Reshaping a nanobody against an HP domain-containing protein

The target is an HP domain-containing protein, possibly just one domain of it, and the binder is a 121-residue nanobody. All structures and effects on binding described here come from prediction, with none measured in a laboratory.

Target sequence: MFPSWEHTEDVAEITEMDTEVSNQITLVEDVLAKLCKTIYPLADLLARPLPEGVHPLKLEIYLTDEDFEFALDMTRDEYNTLPAWKQVNLKKAKGLF

Starting nanobody: QVQLVESGGGSVQAGGSLRLSCAASGYTDSIEYMAWFRQAPGKGDERVAVILPAFGMTNYADSVKGRFTISQDNAKNTVYLQMNSLKPEDTALYYCASRDYYSYDYEYNNWGQGTQVTVSS

Modelled complex:
Amino acid sequence: MFPSWEHTEDVAEITEMDTEVSNQITLVEDVLAKLCKTIYPLADLLARPLPEGVHPLKLEIYLTDEDFEFALDMTRDEYNTLPAWKQVNLKKAKGLF
Amino acid sequence: QVQLVESGGGSVQAGGSLRLSCAASGYTDSIEYMAWFRQAPGKGDERVAVILPAFGMTNYADSVKGRFTISQDNAKNTVYLQMNSLKPEDTALYYCASRDYYSYDYEYNNWGQGTQVTVSS
């Protein structure tokens, strides 16, 4: 399942702890991380205009767990238990909507 | 490079107050967060208060909410920790830290040496 198009060309030798996790899939994982998960400083998500390419209604997805808990005063797991209208109101109150 | 210097620690009776200062110098325009941490004997580090200076947004550990207040100078090179209603369990080495915009893994990348706070009963 993990796209193998980068695995066949990844020559990163796995002699280090980080590179072993990132072995032949390192290039693919780097590309996927840039496409699927981008982290922004909280300050950038509070400022206007927003960074290019962010989803303006889901700014909380761009936060580290630490920045999430700082900004929203709860863990991501706690937040995910809230009904959608509470999530929206909380984000509006904190400048993330 | 950012340098952080704490001051204001000392000994106080339970119920008393202290005010800590953290003066930042160097390339302070890179700072996104300023925070106070503490390390009590036999315990790990605890982040007790944090401020986002550009927006004045703050947050606190549950253990100190209502008793501690983080604030900043209008010049924004110094943050303070006002500690009220001190308890013996607040005894710790208090140190400040800062995190730059886009620091590696968004970790705190500047650390002070710390100032000791001792609360006797």

Residues are numbered sequentially along each chain, not by an antibody scheme. The nanobody sits on two helical stretches of the target and their neighbouring loops. Its CDR2 covers a hydrophobic patch made of target L42, A43, L46, A47 and F70, while CDR1 and CDR3 gather around target P41. Binder R47, R99 and K65 form salt bridges with target E66, D67 and D73, respectively. Each variant is built on the best design so far, called the working design, and compared with it.

Problem: Binder Y102, in CDR3, packs against target P41 and hydrogen-bonds to D44. Is Y102M predicted to enhance affinity, reduce it or leave it alone?

Solution: It is predicted to reduce affinity, so Y102 stays. The variant has no reliable pose to inspect, but methionine lacks both the ring and the hydroxyl, which probably serve the proline and the aspartate in turn.

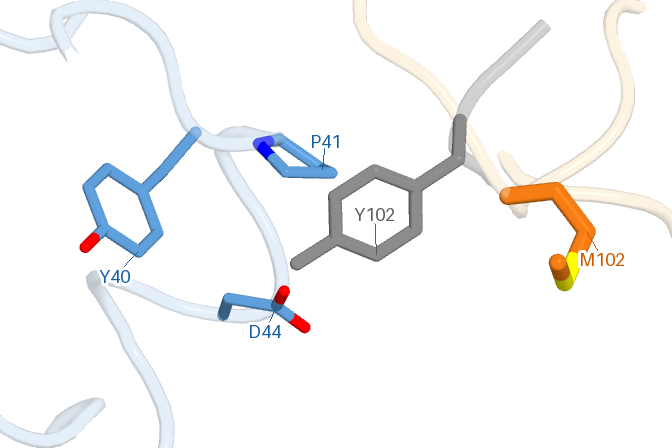
Y102M beside target Y40, P41 and D44, with the old side chain in gray, the new one in orange and target residues in blue. Here and below, any dashes link polar atoms that lie close in one sampled model; the text goes by what most predictions agree on, which may be fewer bonds.

Problem: Binder L52, in CDR2, rests on target L42 and F70. The claim is that L52V makes a better binder. Agree or disagree?

Solution: Disagree; it is predicted to bind worse and is set aside. Its placement is uncertain. Valine is shorter and branches closer to the backbone, so it may not fill the space between these hydrophobic residues.

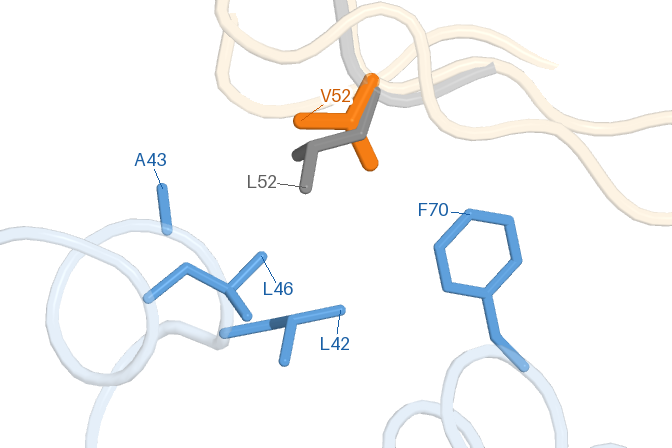
L52V overlaid on the earlier pose, with target L42, A43, L46 and F70.

Problem: Binder M57, also in CDR2, lies against target L46 and F70. What happens to affinity with M57L?

Solution: Predicted affinity falls, and M57 remains. No dependable pose emerges. Both side chains are hydrophobic, which suggests that methionine's length and flexibility matter here.

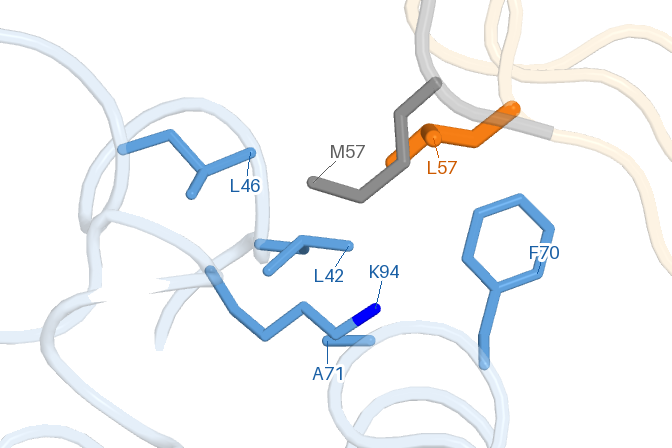
M57L with target L42, L46, F70, A71 and K94.

Problem: Binder V50, in CDR2, touches target F70. If the nanobody carried V50A, would binding get stronger?

Solution: Yes, much stronger in the prediction, and V50A enters the working design. Alanine still touches F70, and binder M57 gains contact with target K94. Trimming the side chain may let the surrounding surfaces settle closer together.

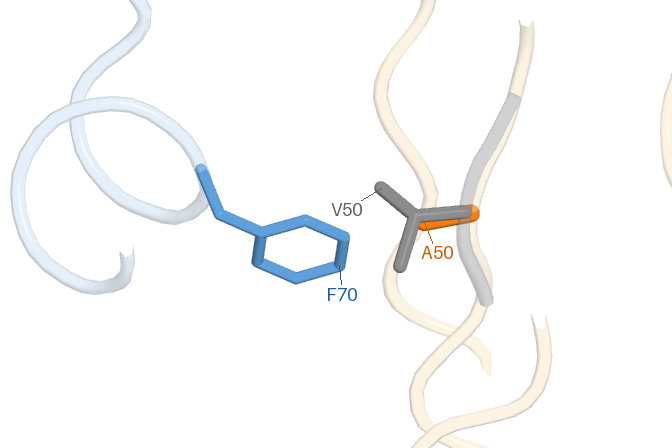
V50A next to target F70.

Problem: Binder F55, in CDR2, covers target A43, L46 and A47. How would you categorise F55M: affinity-enhancing, affinity-reducing or neutral?

Solution: Affinity-reducing, by prediction, so it is dropped. Methionine keeps A43 and L46 but misses A47. Binder R99 gains a salt bridge to target E66, but binder E32 loses its packing and backbone hydrogen bond with A43, and binder Y106 leaves P41. A broad ring probably seats better on this helix than a flexible chain.

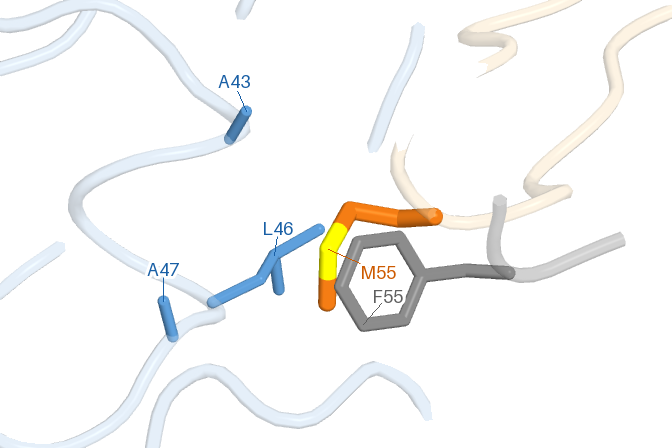
F55M against target A43, L46 and A47.

Problem: Binder F55 covers target A43, L46 and A47, while binder M57 now touches L46, F70, A71 and K94. Binder N59 packs against F70 and hydrogen-bonds to its backbone and to D73, and binder Y101 touches A43. Would you agree that F55Y/M57F/N59R/Y101F is a better binder?

Solution: Disagree; it is predicted to bind far worse, and all four changes are discarded. There is no trustworthy pose. Three larger side chains may crowd the CDR2 face, but no single change can be blamed.

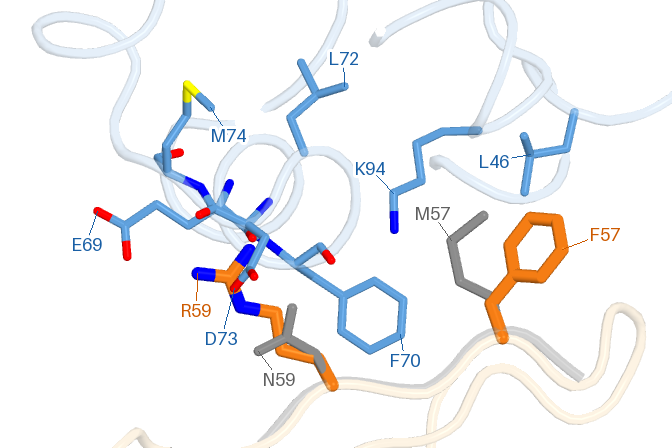
N59R and M57F overlaid on the earlier pose, with target L46, E69, F70, D73 and K94 among the residues drawn.

Problem: Binder Y106, in CDR3, contacts target I39, P41 and T64 and hydrogen-bonds to the I39 backbone. How does affinity respond to Y106W?

Solution: Predicted affinity rises, and the working design takes on Y106W. Tryptophan gives up the hydrogen bond but keeps all three packing partners and adds target Y40. Wider coverage of this loop surface seems to outweigh the lost bond.

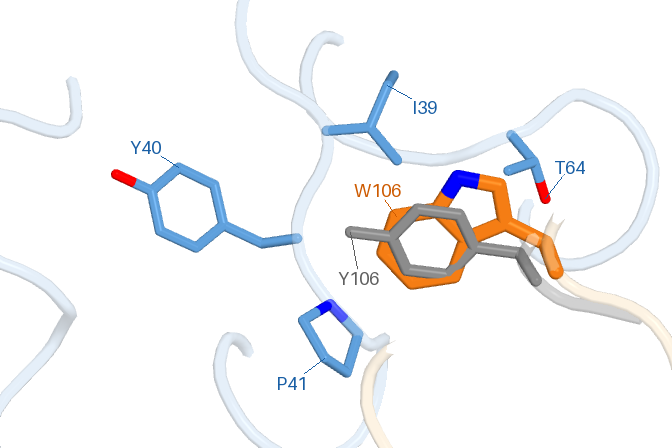
Y106W with target I39, Y40, P41 and T64.

Problem: In the current working design, binder Y102 leans on target P41. Would Y102L strengthen binding?

Solution: No, binding is predicted to weaken sharply, so tyrosine is retained. Leucine makes no lasting contact with the target. Hydrophobicity alone appears insufficient, perhaps because a flat ring fits against proline better.

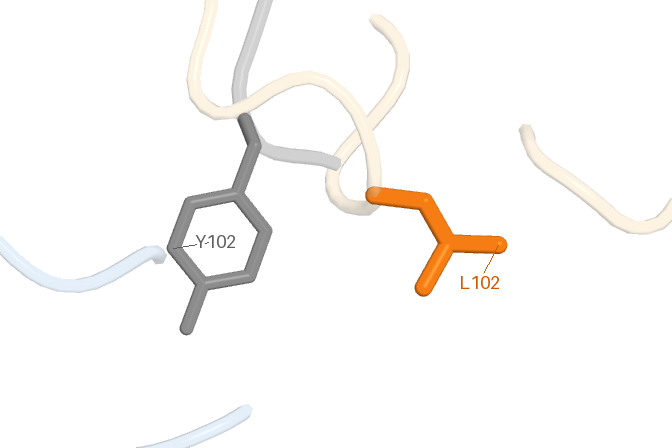
Y102L, with the old binder overlaid on the new pose and no target residue close enough to draw.

Problem: With W106 in place, binder F55 still covers target A43, L46 and A47. In this setting, is F55M enhancing, reducing or neutral for affinity?

Solution: The prediction is strongly affinity-reducing, and F55 stays. Methionine touches the same three residues this time, so the contacts do not explain the drop. The rigid ring may simply make a better fit.

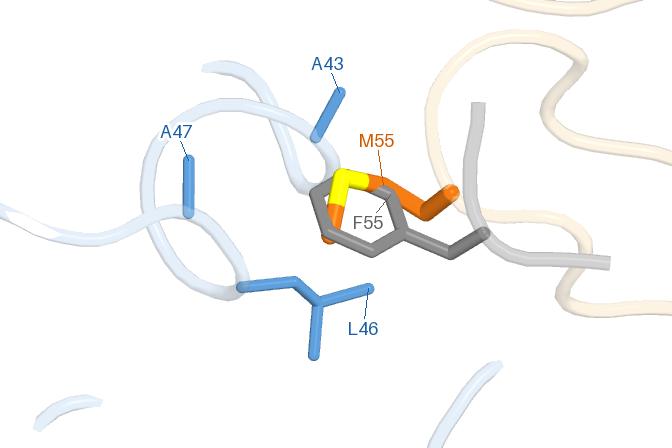
F55M beside target A43, L46 and A47.

Problem: Binder Y108, in CDR3, only grazes target E66. Suppose someone claims that Y108W binds better. Do you agree?

Solution: Agree; it is predicted to bind better, and Y108W is carried forward. Tryptophan hydrogen-bonds to E66, presumably through its ring NH, turning a marginal contact into a specific one.

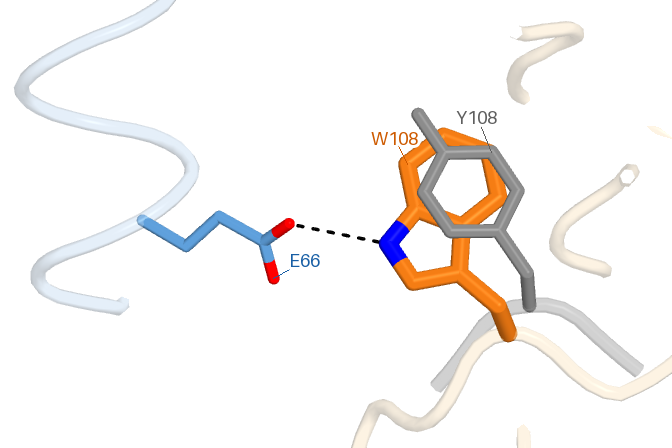
Y108W next to target E66.

Problem: Binder Y102 now both packs against target P41 and hydrogen-bonds to D44. What does Y102D do to affinity?

Solution: Affinity is predicted to fall, and the change is not kept. Aspartate has no stable target contact, and binder L52 loses touch with target A43. As with methionine and leucine, the missing ring and hydroxyl are the likely cost, and a negative charge near D44 may add to it.

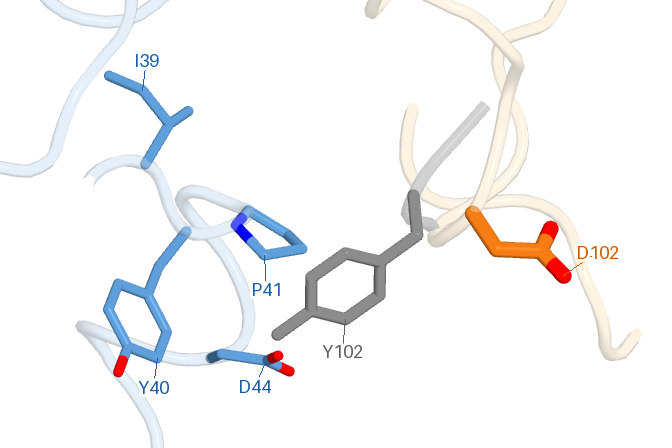
Y102D with target I39, Y40, P41 and D44.

Problem: The working design now has both W106 and W108, with binder F55 on target A43, L46 and A47. If it carried F55M, would it bind more strongly?

Solution: No, modelled binding weakens, leaving F55 in place. Methionine misses A47, and binder Y102 loses its hydrogen bond to target D44. The preference for phenylalanine holds across three backgrounds.

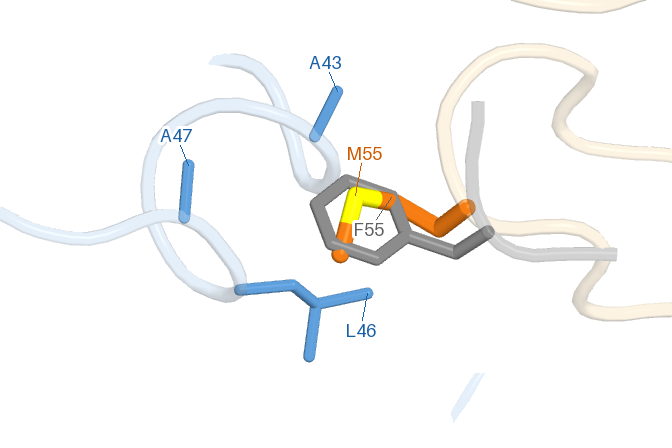
F55M alongside target A43, L46 and A47.

Problem: In CDR1, binder E32 touches target P41 and A43 and hydrogen-bonds to the L42 and A43 backbone, though it sits near the like-charged D67. Binder Y33 contacts L42, D67 and F70 and hydrogen-bonds to D67. Binder A50 touches F70, and binder Y102 engages P41 and D44. Does E32Y/Y33N/A50L/Y102M count as enhancing, reducing or neutral?

Solution: It is predicted to be strongly affinity-reducing and is abandoned. No clear pose forms. Y102M was unfavourable alone, and A50L puts bulk where trimming helped, but the four contributions cannot be separated.

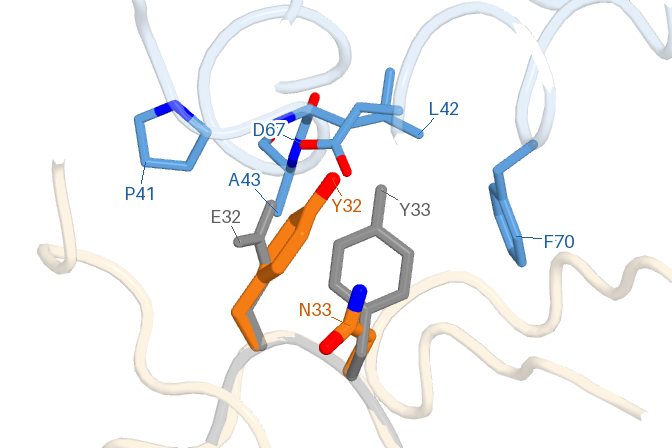
E32Y and Y33N overlaid on the earlier pose, with target P41, L42, A43, D67 and F70.

Problem: Binder P53 in CDR2 and Y104, D105 and E107 in CDR3 make no consistent contact with the target. The claim is that P53T/Y104P/D105G/E107K is a better binder. Agree or disagree?

Solution: Agree; predicted binding improves, and all four changes join the working design. The new residues also lack persistent target contacts, so the interface offers no direct explanation. The group may alter loop shape, or its more positive charge may suit this acidic target, but no one change can take the credit.

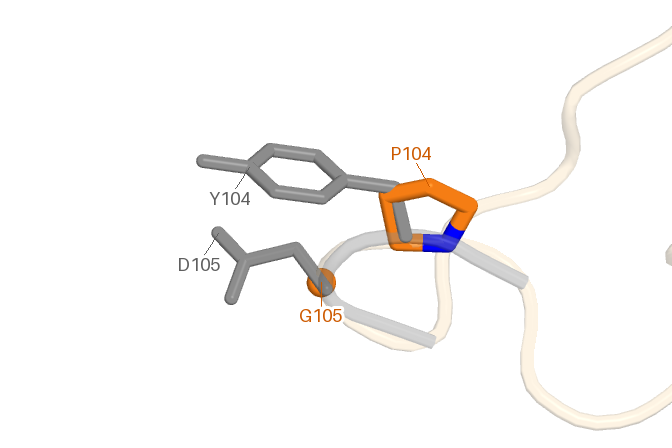
D105G and Y104P, with no target residue close enough to draw.

Problem: Binder E32 holds the backbone of target L42 and A43, and binder Y33 contacts L42, D67 and F70. Binder L52 rests on L42, A43 and F70, and binder F55 on A43, L46 and A47. What happens to affinity when E32D/Y33L/L52G/F55L is introduced?

Solution: Predicted affinity falls steeply, and none of these is kept. The pose is unresolved. Every change shrinks a contacting side chain, so together they probably hollow out the interface.

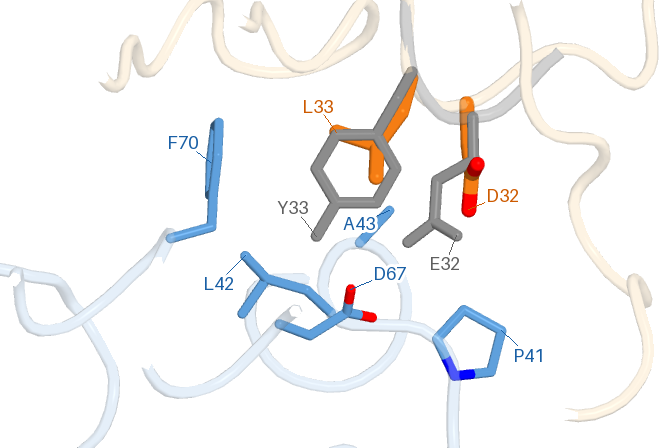
E32D and Y33L overlaid on the earlier pose, with target P41, L42, A43, D67 and F70.

Problem: Binder R99, in CDR3, forms a salt bridge with target D67. Would binding get stronger with R99F?

Solution: No, it is expected to become much weaker, so R99 stays. The variant cannot be placed reliably. Phenylalanine cannot pair with a carboxylate, and it likely leaves D67 without a countercharge close to binder E32.

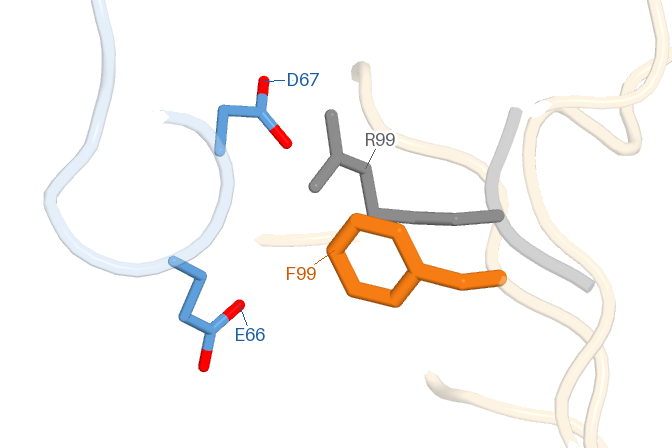
R99F with target E66 and D67.

Problem: Binder N59, in CDR2, packs against target F70 and hydrogen-bonds to its backbone and to D73. Is N59I affinity-enhancing, affinity-reducing or neutral?

Solution: Strongly affinity-reducing in the prediction, so asparagine remains. Isoleucine still touches F70 but makes neither hydrogen bond, and binder Y33 loses contact with target L42. This edge of the hydrophobic patch appears to need a polar partner.

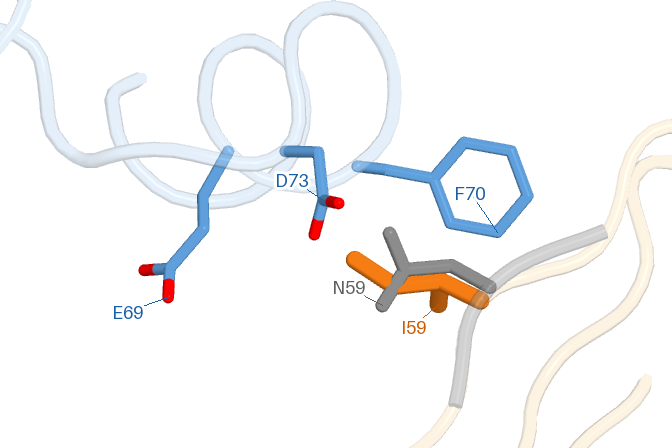
N59I with target E69, F70 and D73.

Problem: Binder L52 sits against target L42, A43 and F70. Do you agree that L52P makes a better binder?

Solution: Disagree; it is predicted to bind far worse, and L52 stays. No convincing pose results. Like valine, proline lacks leucine's reach, and it may also distort the CDR2 backbone.

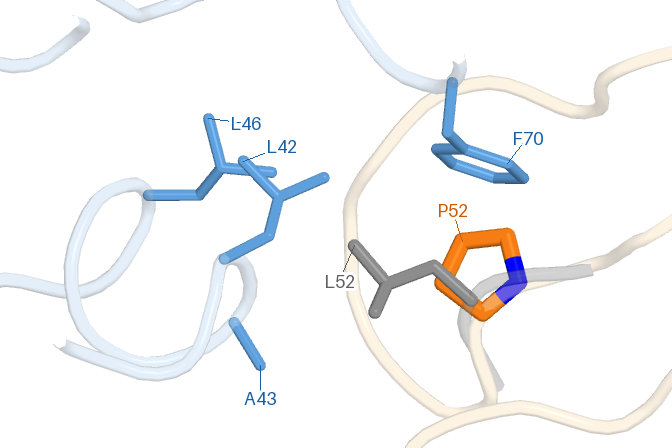
L52P overlaid on the earlier pose, with target L42, A43, L46 and F70.

The best design overall is V50A/P53T/Y104P/D105G/Y106W/E107K/Y108W. It is predicted to bind far better than the starting nanobody, with a confidently modelled interface.

Final nanobody: QVQLVESGGGSVQAGGSLRLSCAASGYTDSIEYMAWFRQAPGKGDERVAAILTAFGMTNYADSVKGRFTISQDNAKNTVYLQMNSLKPEDTALYYCASRDYYSPGWKWNNWGQGTQVTVSS

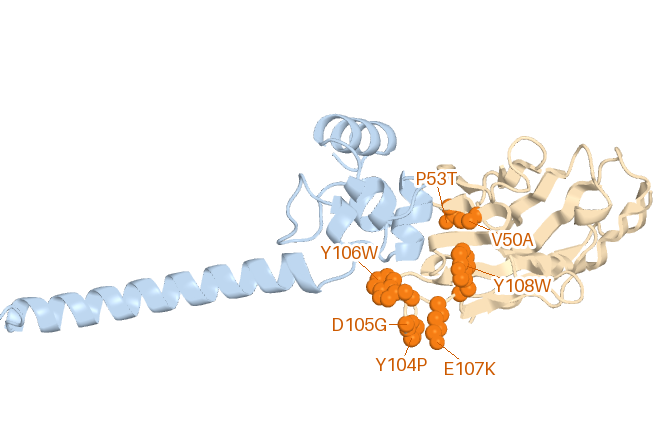
The whole final complex, with the target in pale blue, the binder in pale orange and side chains that differ from the start as orange spheres.

For this target, the predictions favour a closely fitted hydrophobic face over L42, A43, L46, A47 and F70. On the binder, that means a small alanine at 50, leucine at 52, a phenylalanine ring at 55 and flexible methionine at 57. Around the target's I39 to P41 loop they favour aromatics, with tyrosine at binder position 102, where it also reaches D44, and tryptophan at 106.

The target's acidic residues call for polar partners: binder R99 for D67, N59 for D73 and the F70 backbone, and W108 for E66. Binder E32, Y33, R47, K65 and Y101 also contribute contacts, though none was changed on its own. Loop positions outside the interface can help as a group. The predictions argue against shortening L52, swapping M57 for leucine, removing the rings at 55 or 102, and putting hydrophobic residues in place of N59 or R99.